# Reading a minibinder's interface with NirD

An arginine, long and positively charged, sits on a short helix in this site on NirD, the nitrite reductase small subunit of Aliikangiella coralliicola. Nearby lie a strand and loops bearing nonpolar side chains. The binder is a minibinder of 90 residues. Every structure and outcome here comes from computer prediction, and none has been checked by experiment.

The target sequence: MPSENLWTDICDIQDIPPNTGVCAQLNNQQIAIFYLHPEKKLKSIDNFDPIAKASVLSRGIVAEIDGKRVVASPLYKQHFCLDSGRCLQDDEIQVATYQVRMKDNKVQALVIEEEQ

The starting binder: MGELIGETIEIGNVLIYVDIIIEVKPNGKATVNAQAILFDKDSEEFDVLEVVEFPEERFEFDSKNEESKKKAKKLLDEAVKKIKEKVKKR

Co-folded model of the target and the binder:
């Protein structure tokens, strides 16, 4: 049985090229995980683009706008902040963010147990 | 090497994203699967034409195993070949 705060291995860090994303699914939720360079940080948001209505955000282009690290949707060019999940072009749109980390050369995501 | 990175394909007016999805279940067991999403490039909204799944190609994935990673890359490559053939026959 999983623990209440289970960090789960997704892949090796070298499986994610700099400033690209990979797609994972946890608890029926499809997420995108990005490996940001030069800072060498991992960030994760929903893979579903609510504007395009398709799971494409892992294919987006990583960039920086006004000090924020963002991913540009490959279809509509709207930018989602990788820290907050907010769409920079539309304050009413936000995607979920997920906890990810690098440990022992692994990309890990935190499986969060919700209430019963 | 980018074994887990998807591919983008254009054939005529069809834009195709082919991706590997790493599914991790509550027991920590992982599987990989491929998915293709087809879009109408000529529509103003990039309308989704089809979502294609490859359930027969799904397999158990071990991130510490180099053969498992090679198999994931092969799965992606085969999905790309199949989707190209499907679209070209239209």
């Amino acid at each position: 049985m999983p623990s209440e705060n289970l960090w789960t291995d997704i892949c090796d860090i070298q499986d994610i090229p700099p400033n690209t994303g990979v797609c994972a699914q946890l608890n029926n939720q499809q997420i995108a995980i990005f490996y940001l360079h030069p800072e060498k940080k991992l960030k994760s948001i929903d893979n579903f683009d609510p504007i395009a209505k398709a799971s494409v955000l892992s294919r987006g282009i990583v960039a920086e706008i006004d000090g924020k690290r963002v991913v540009a949707s490959p279809l509509y060019k709207q930018h989602f902040c990788l820290d907050s999940g907010r769409c920079l072009q539309d304050d009413e749109i936000q995607v979920a963010t997920y906890q990810v980390r690098m440990k022992d050369n692994k990309v890990q995501a935190l499986v969060i147990e919700e209430e019963q | 090497m980018g074994e887990l990175i998807g591919e983008t394909i254009e054939i005529g007016n069809v834009l195709i994203y082919v991706d590997i999805i790493i599914e991790v279940k509550p027991n920590g067991k992982a599987t990989v699967n491929a998915q293709a999403i087809l879009f109408d490039k000529d529509s103003e909204e990039f309308d989704v034409l089809e979502v294609v799944e490859f359930p027969e190609e799904r397999f158990e994935f071990d991130s510490k195993n180099e053969e498992s990673k090679k198999k994931a890359k092969k799965l992606l490559d085969e999905a790309v070949k199949k989707i190209k053939e499907k679209v070209k026959k239209r």

That arginine is the target's R59, and it forms a salt bridge with binder D19. The binder's second strand pairs with the target's backbone at C23 and Q25. Each variant is made from, and compared with, the baseline, meaning the best design so far. Replacements always refer to binder residues.

## The paired strand and the surface around R59

Are I21->K, I22->T, P26->I and F46->L a good idea for binding? A bad one, by the prediction: binding drops sharply. In the baseline, I21 rests on target C23, I22 lies against target I10 while pairing with the target strand, F46 covers target L75, and P26 only grazes the target. The variant cannot be placed reliably, so its contacts are unknown. Putting a charge and a hydroxyl at nonpolar contacts is a plausible cause, though no replacement is isolated.

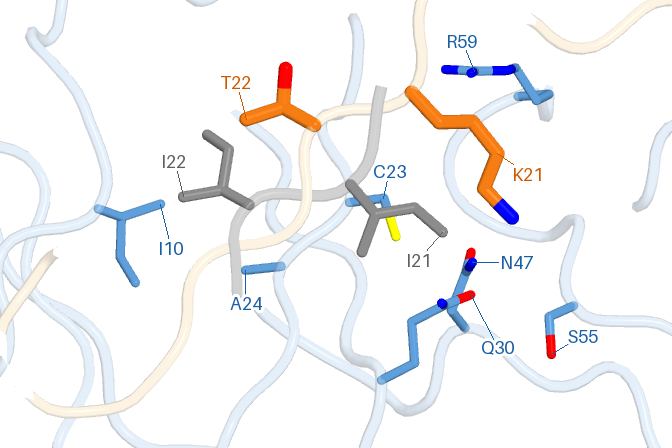
Binder I22->T and I21->K near target I10, C23 and A24, with old side chains in gray, new ones in orange and target residues in blue. Here and below, any dashes link polar atoms that lie close in one sampled model; the discussion ignores those that don't recur across predictions.

How does a variant with I5->L, D19->S, I22->V and S63->Q fare against the target? It is predicted to fare far worse, and it has no dependable bound position. Baseline I5 touches target P17, and S63 hydrogen bonds to target K106. Serine at 19 cannot supply the charge that pairs with target R59, and valine at 22 has less reach toward target I10. Either loss could matter, and the baseline stays.

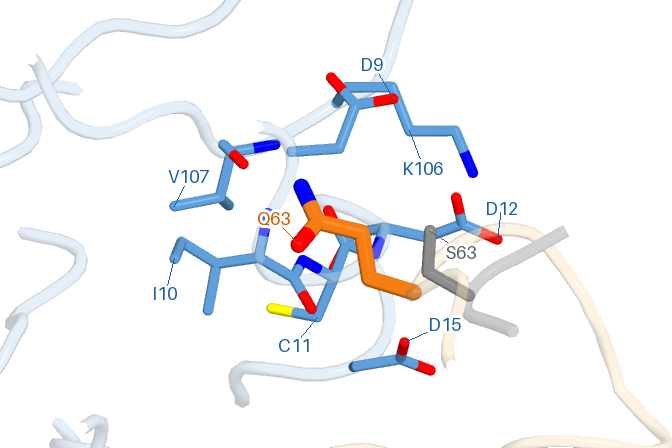
Binder S63->Q near target C11, D12 and K106, with the variant laid onto the earlier design's pose.

With F39->L, would the complex be more or less stable? More stable, in the model. On the binder's third strand, the phenylalanine spans target A54, V56 and L75, while leucine keeps only L75. Elsewhere, binder I37 reaches target S55 and binder I21 reaches target A24, though binder D19 packs less against R59. Perhaps the smaller side chain lets its neighbors settle closer. This variant becomes the baseline.

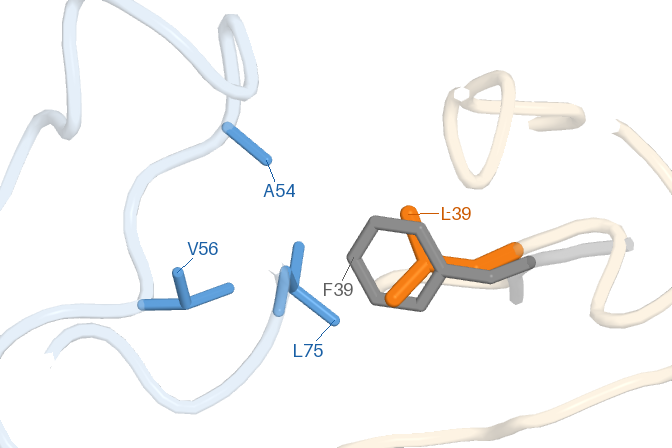
Binder F39->L beside target A54, V56 and L75.

What happens to binding if G6->K and Y17->M are introduced? Predicted binding falls a long way. Y17, on the second strand, lies across target V56, R59 and L75, and methionine retains only R59. The lysine, in a loop where glycine hardly met the target, packs on R59 and hydrogen bonds to the backbone of target G21 and S58. Meanwhile binder L4 and I5 lose target D15 and P17. The new bonds may come at the price of displacing that loop.

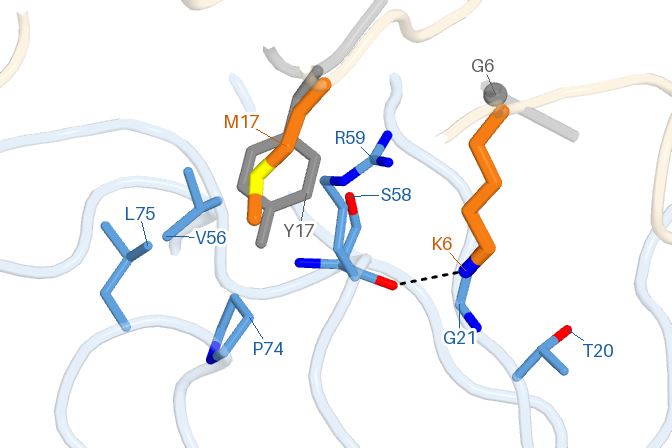
Binder Y17->M and G6->K near target G21, V56, S58, R59 and L75.

How would I22->L change the interaction? It is expected to weaken it greatly. The backbone hydrogen bonds to target C23 and Q25 survive, but the side chain leaves target I10 for A24, and binder I21 loses its own contact with A24. Leucine has the same atoms as isoleucine but branches farther from the backbone. Since this replacement stands alone, it suggests that the position needs a particular shape as well as a nonpolar surface.

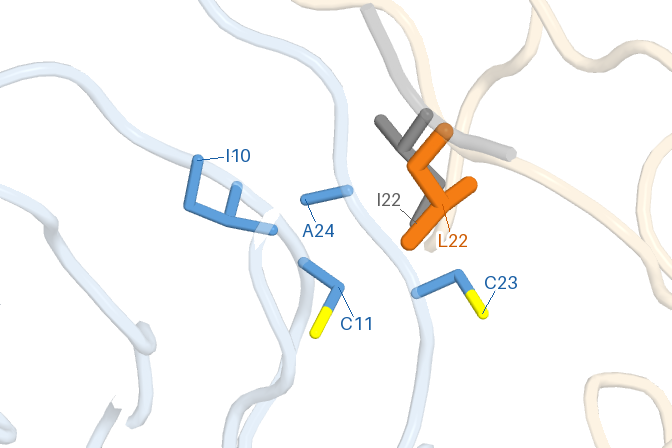
Binder I22->L among target I10, C11, C23 and A24.

## Contacts from R59 across to K106

Is it a good idea to combine E7->D, I21->V, L39->G and S63->D? The model says no: binding drops steeply, and no convincing complex emerges. In the baseline, the backbone of E7 bonds to target R59, I21 covers target C23 and A24, L39 meets target L75, and S63 bonds to target K106. The variant trims nonpolar contacts, puts flexible glycine in a strand and adds an acid near target D12. These possible costs cannot be separated.

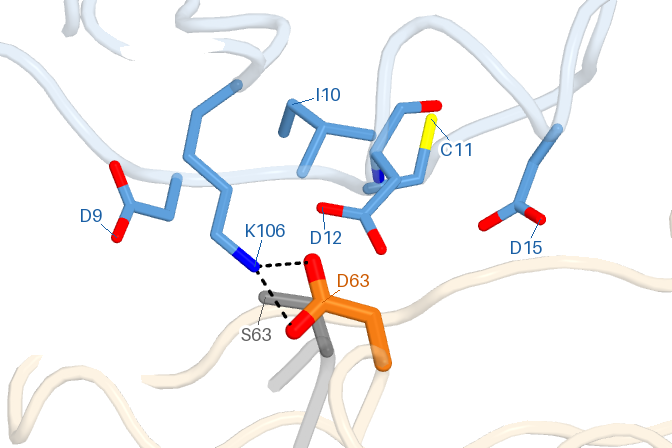
Binder S63->D near target D9, D12 and K106.

How do Y17->M, D19->E, I22->Q and Q35->V compare with the baseline? Together they fare much worse in the prediction, with no trustworthy placement. Q35 only brushes target Q30, but the others occupy well-used sites. Methionine replaces the ring on target V56 and L75, glutamate lengthens the partner of target R59, and glutamine brings a polar amide toward target I10. The last is a reasonable suspect, given the result with leucine there.

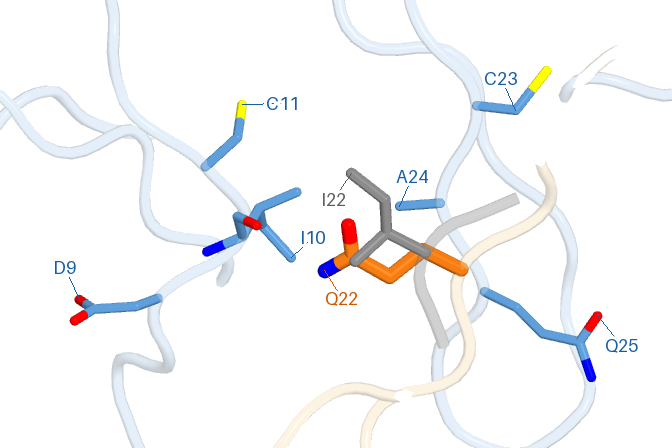
Binder I22->Q near target I10, C23 and Q25, with the variant laid onto the earlier design's pose.

Would L4->K, G6->W, E7->Q and S63->L make the complex more or less stable? Much less stable, as computed, and the bound arrangement is uncertain. Baseline L4 packs against target D15, while G6 and E7 lie by target R59. Tryptophan may crowd the place that glycine occupies, and leucine lacks the hydroxyl that S63 offers to target K106. None of these replacements is kept.

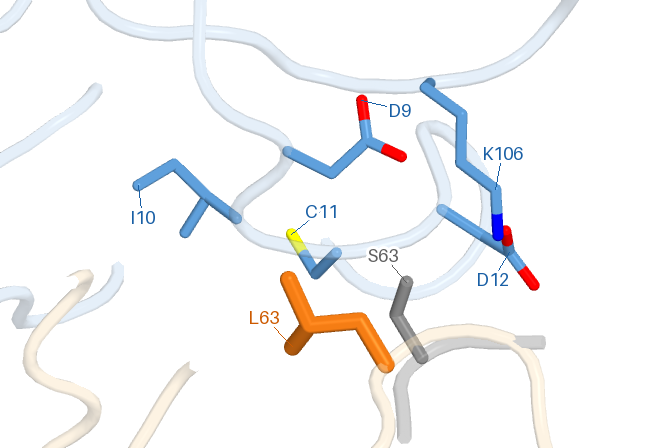
Binder S63->L near target C11, D12 and K106, with the variant laid onto the earlier design's pose.

## Around P17 and Q25

Suppose I5->V, Y17->I, A34->V and E57->G go in: what happens to binding? It is predicted to increase. Valine at 5 keeps the contact with target P17. Isoleucine at 17 holds target V56 and R59 and trades L75 for P74. Positions 34 and 57 make no lasting target contact before or after.

Around target R59, the backbone of binder G6 takes over hydrogen bonding from binder E7 and T8. Binder D19 packs against the arginine again and gains a bond to target S58, although binder I21 loses target A24. Compact side chains may allow a closer fit here, but the credit belongs to the group, which is carried into the new baseline.

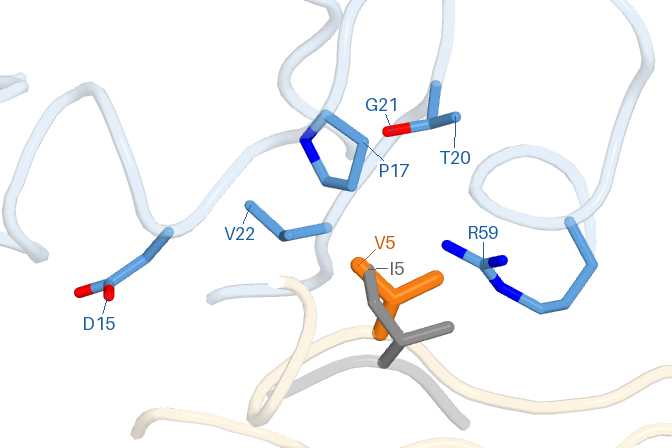
Binder I5->V near target P17, V22 and R59.

How would V5->N with E45->W alter the interaction? It would weaken it, according to the model. Asparagine still touches target P17, but an amide is probably a poorer partner than valine for proline's nonpolar ring. In another loop, E45 just skims target K77, and tryptophan finds no consistent partner. Either replacement could contribute to the loss.

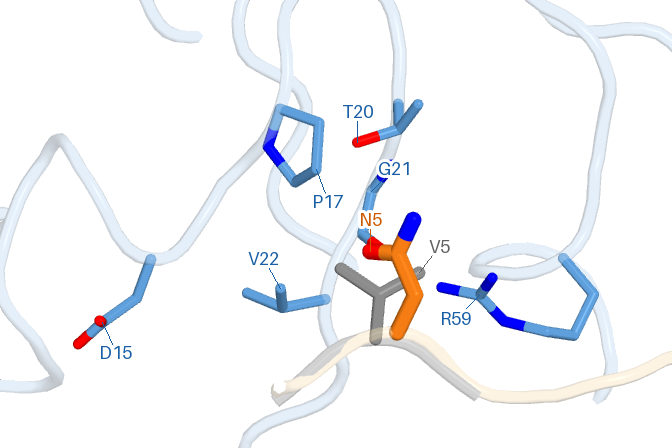
Binder V5->N near target D15, P17 and R59.

Is G2->L a good idea or a bad one? Bad, in that predicted affinity falls. Near the start of the binder, glycine lightly brushes target Q14, D15 and P17, and leucine brushes only Q14 and D15. Such faint contacts do not explain the result.

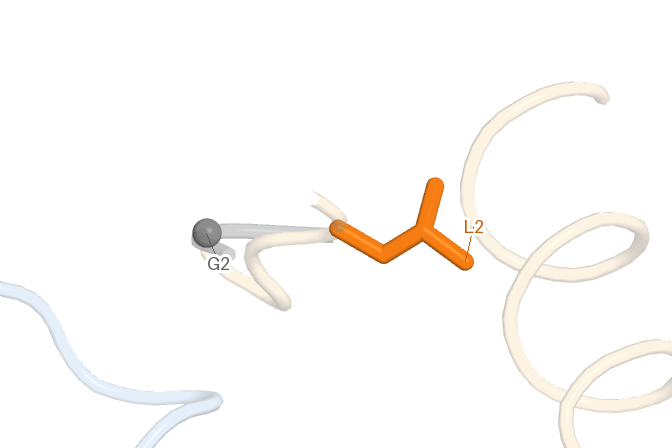
Binder G2->L, with the old binder laid onto the new pose and no target residue close enough to be drawn.

How does E23->L fare against the baseline? It fares worse in the calculation. Both side chains lie against target Q25 on the paired strand, so the contacts show no clear cause. One possibility is that glutamate suits the polar surroundings of a glutamine better than leucine does.

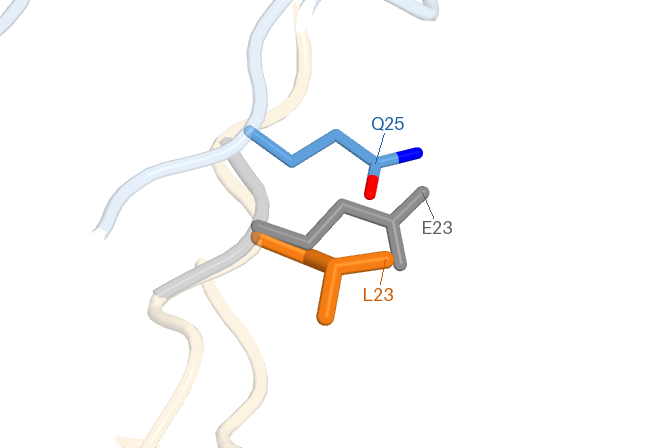
Binder E23->L beside target Q25.

## Around L75, K106 and D15

Would F46->Y leave the complex more or less stable? About equally stable, as modelled. Either ring in this binder loop rests on target L75, and the added hydroxyl gains no hydrogen bond to the target. The ring seems to be the useful part, and the baseline keeps phenylalanine.

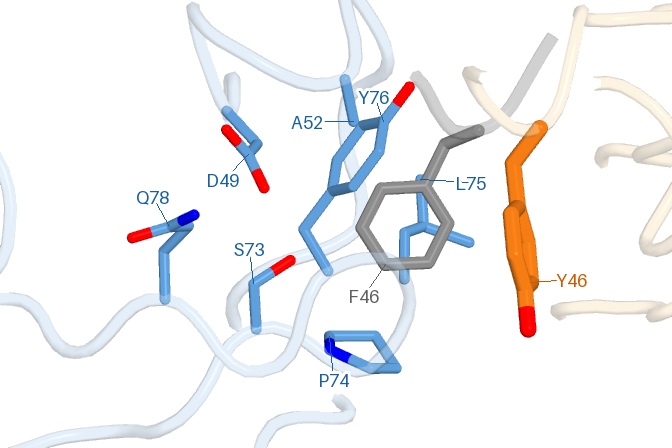
Binder F46->Y near target P74, L75 and Y76.

What happens to binding with E45->W and S63->Q? Predicted binding stays about where it is, so neither is adopted. Tryptophan now lies against target I51, in place of glutamate's faint contact with K77. Glutamine exchanges serine's bond to target K106 for one to the backbone of target D9. Their tolerance here points toward V5->N as the cause of the earlier loss with E45->W, although effects in a pair can offset each other.

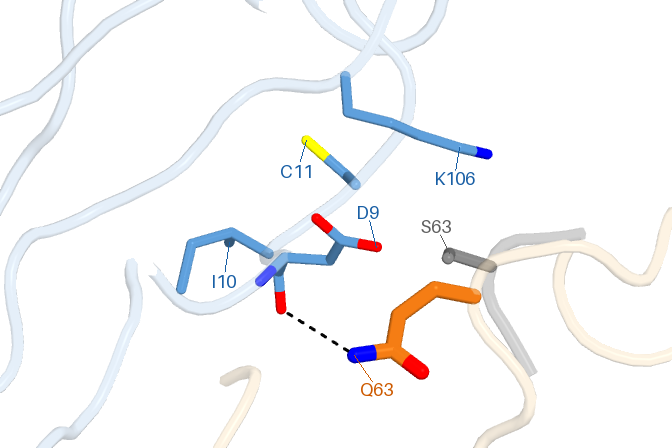
Binder S63->Q near target D9 and K106.

How would L15->I, I17->K, I37->Y and E44->L affect the interaction? They likely wouldn't change it, by the prediction. Position 15 goes from grazing target L75 to packing on it. Lysine at 17 keeps target V56 and R59, probably through its carbon chain, and hydrogen bonds to the backbone of target P74. Tyrosine at 37 adds target V56 to A54 and S55, while position 44 loses its backbone bond to target K77. Gains and losses may cancel, and the baseline stands.

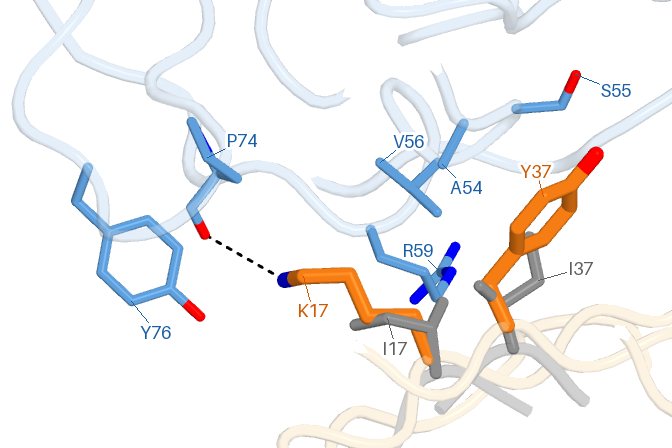
Binder I17->K and I37->Y near target A54, S55, V56, R59 and P74.

Are A30->I and K69->Y a good idea? Yes, in that predicted affinity rises. On the binder's helix, K69 forms salt bridges with target D12 and D15. Tyrosine gives these up but still packs on D15 and hydrogen bonds to it. Position 30, previously clear of the target, now grazes D9 and I10. Binder L4 gains a backbone bond with target D15, V5 reaches target R59, I22 reaches target V22, and acidic E3 and E66 no longer sit close to target acids. The gain may reflect this broader settling, and both replacements are kept.

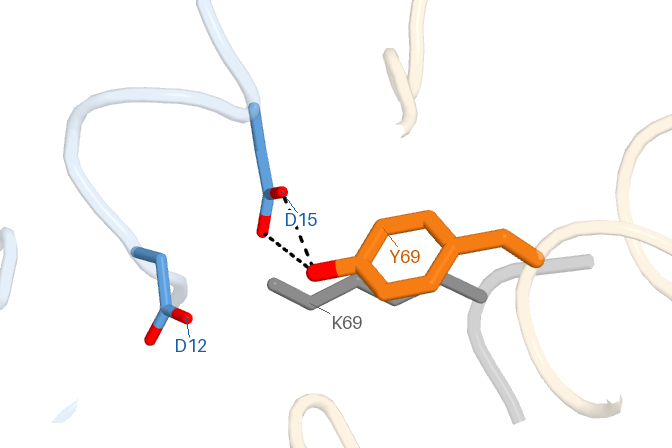
Binder K69->Y beside target D12 and D15.

## What this surface of NirD asks for

The best design carries I5->V, Y17->I, A30->I, A34->V, F39->L, E57->G and K69->Y. It is predicted to bind far better than the starting binder, and its interface is modelled with confidence.

Its sequence: MGELVGETIEIGNVLIIVDIIIEVKPNGKITVNVQAILLDKDSEEFDVLEVVEFPEGRFEFDSKNEESYKKAKKLLDEAVKKIKEKVKKR

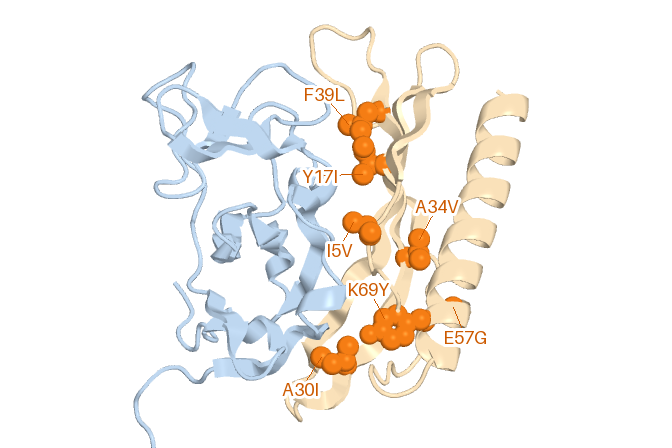
The whole final complex, with the target in pale blue, the binder in pale orange and side chains that differ from the start as orange spheres.

The predictions favor a binder strand that pairs with target C23 and Q25 through I22 and V24, with nonpolar I21 and polar E23 alongside. Isoleucine at 22, against target I10, looks especially worth keeping: every variant that replaces it does far worse, though only leucine is tested alone.

Around target R59, the favored design has acidic D19, compact nonpolar V5 and I17, and glycine at 6, though lysine at 17 is tolerated in combination. By target L75, leucine does better than phenylalanine at binder position 39, and either ring tested serves at 46. Near target D12 and D15, the design uses hydrogen-bonding S63 and Y69, so a positive charge at 69 appears unnecessary.

The predictions argue against leucine at binder positions 2, 22 and 23. With less certainty, because these come in groups, they also discourage a polar residue at 5, bulk at 6, methionine at 17 and stripping away the nonpolar side chains at 21 and 39.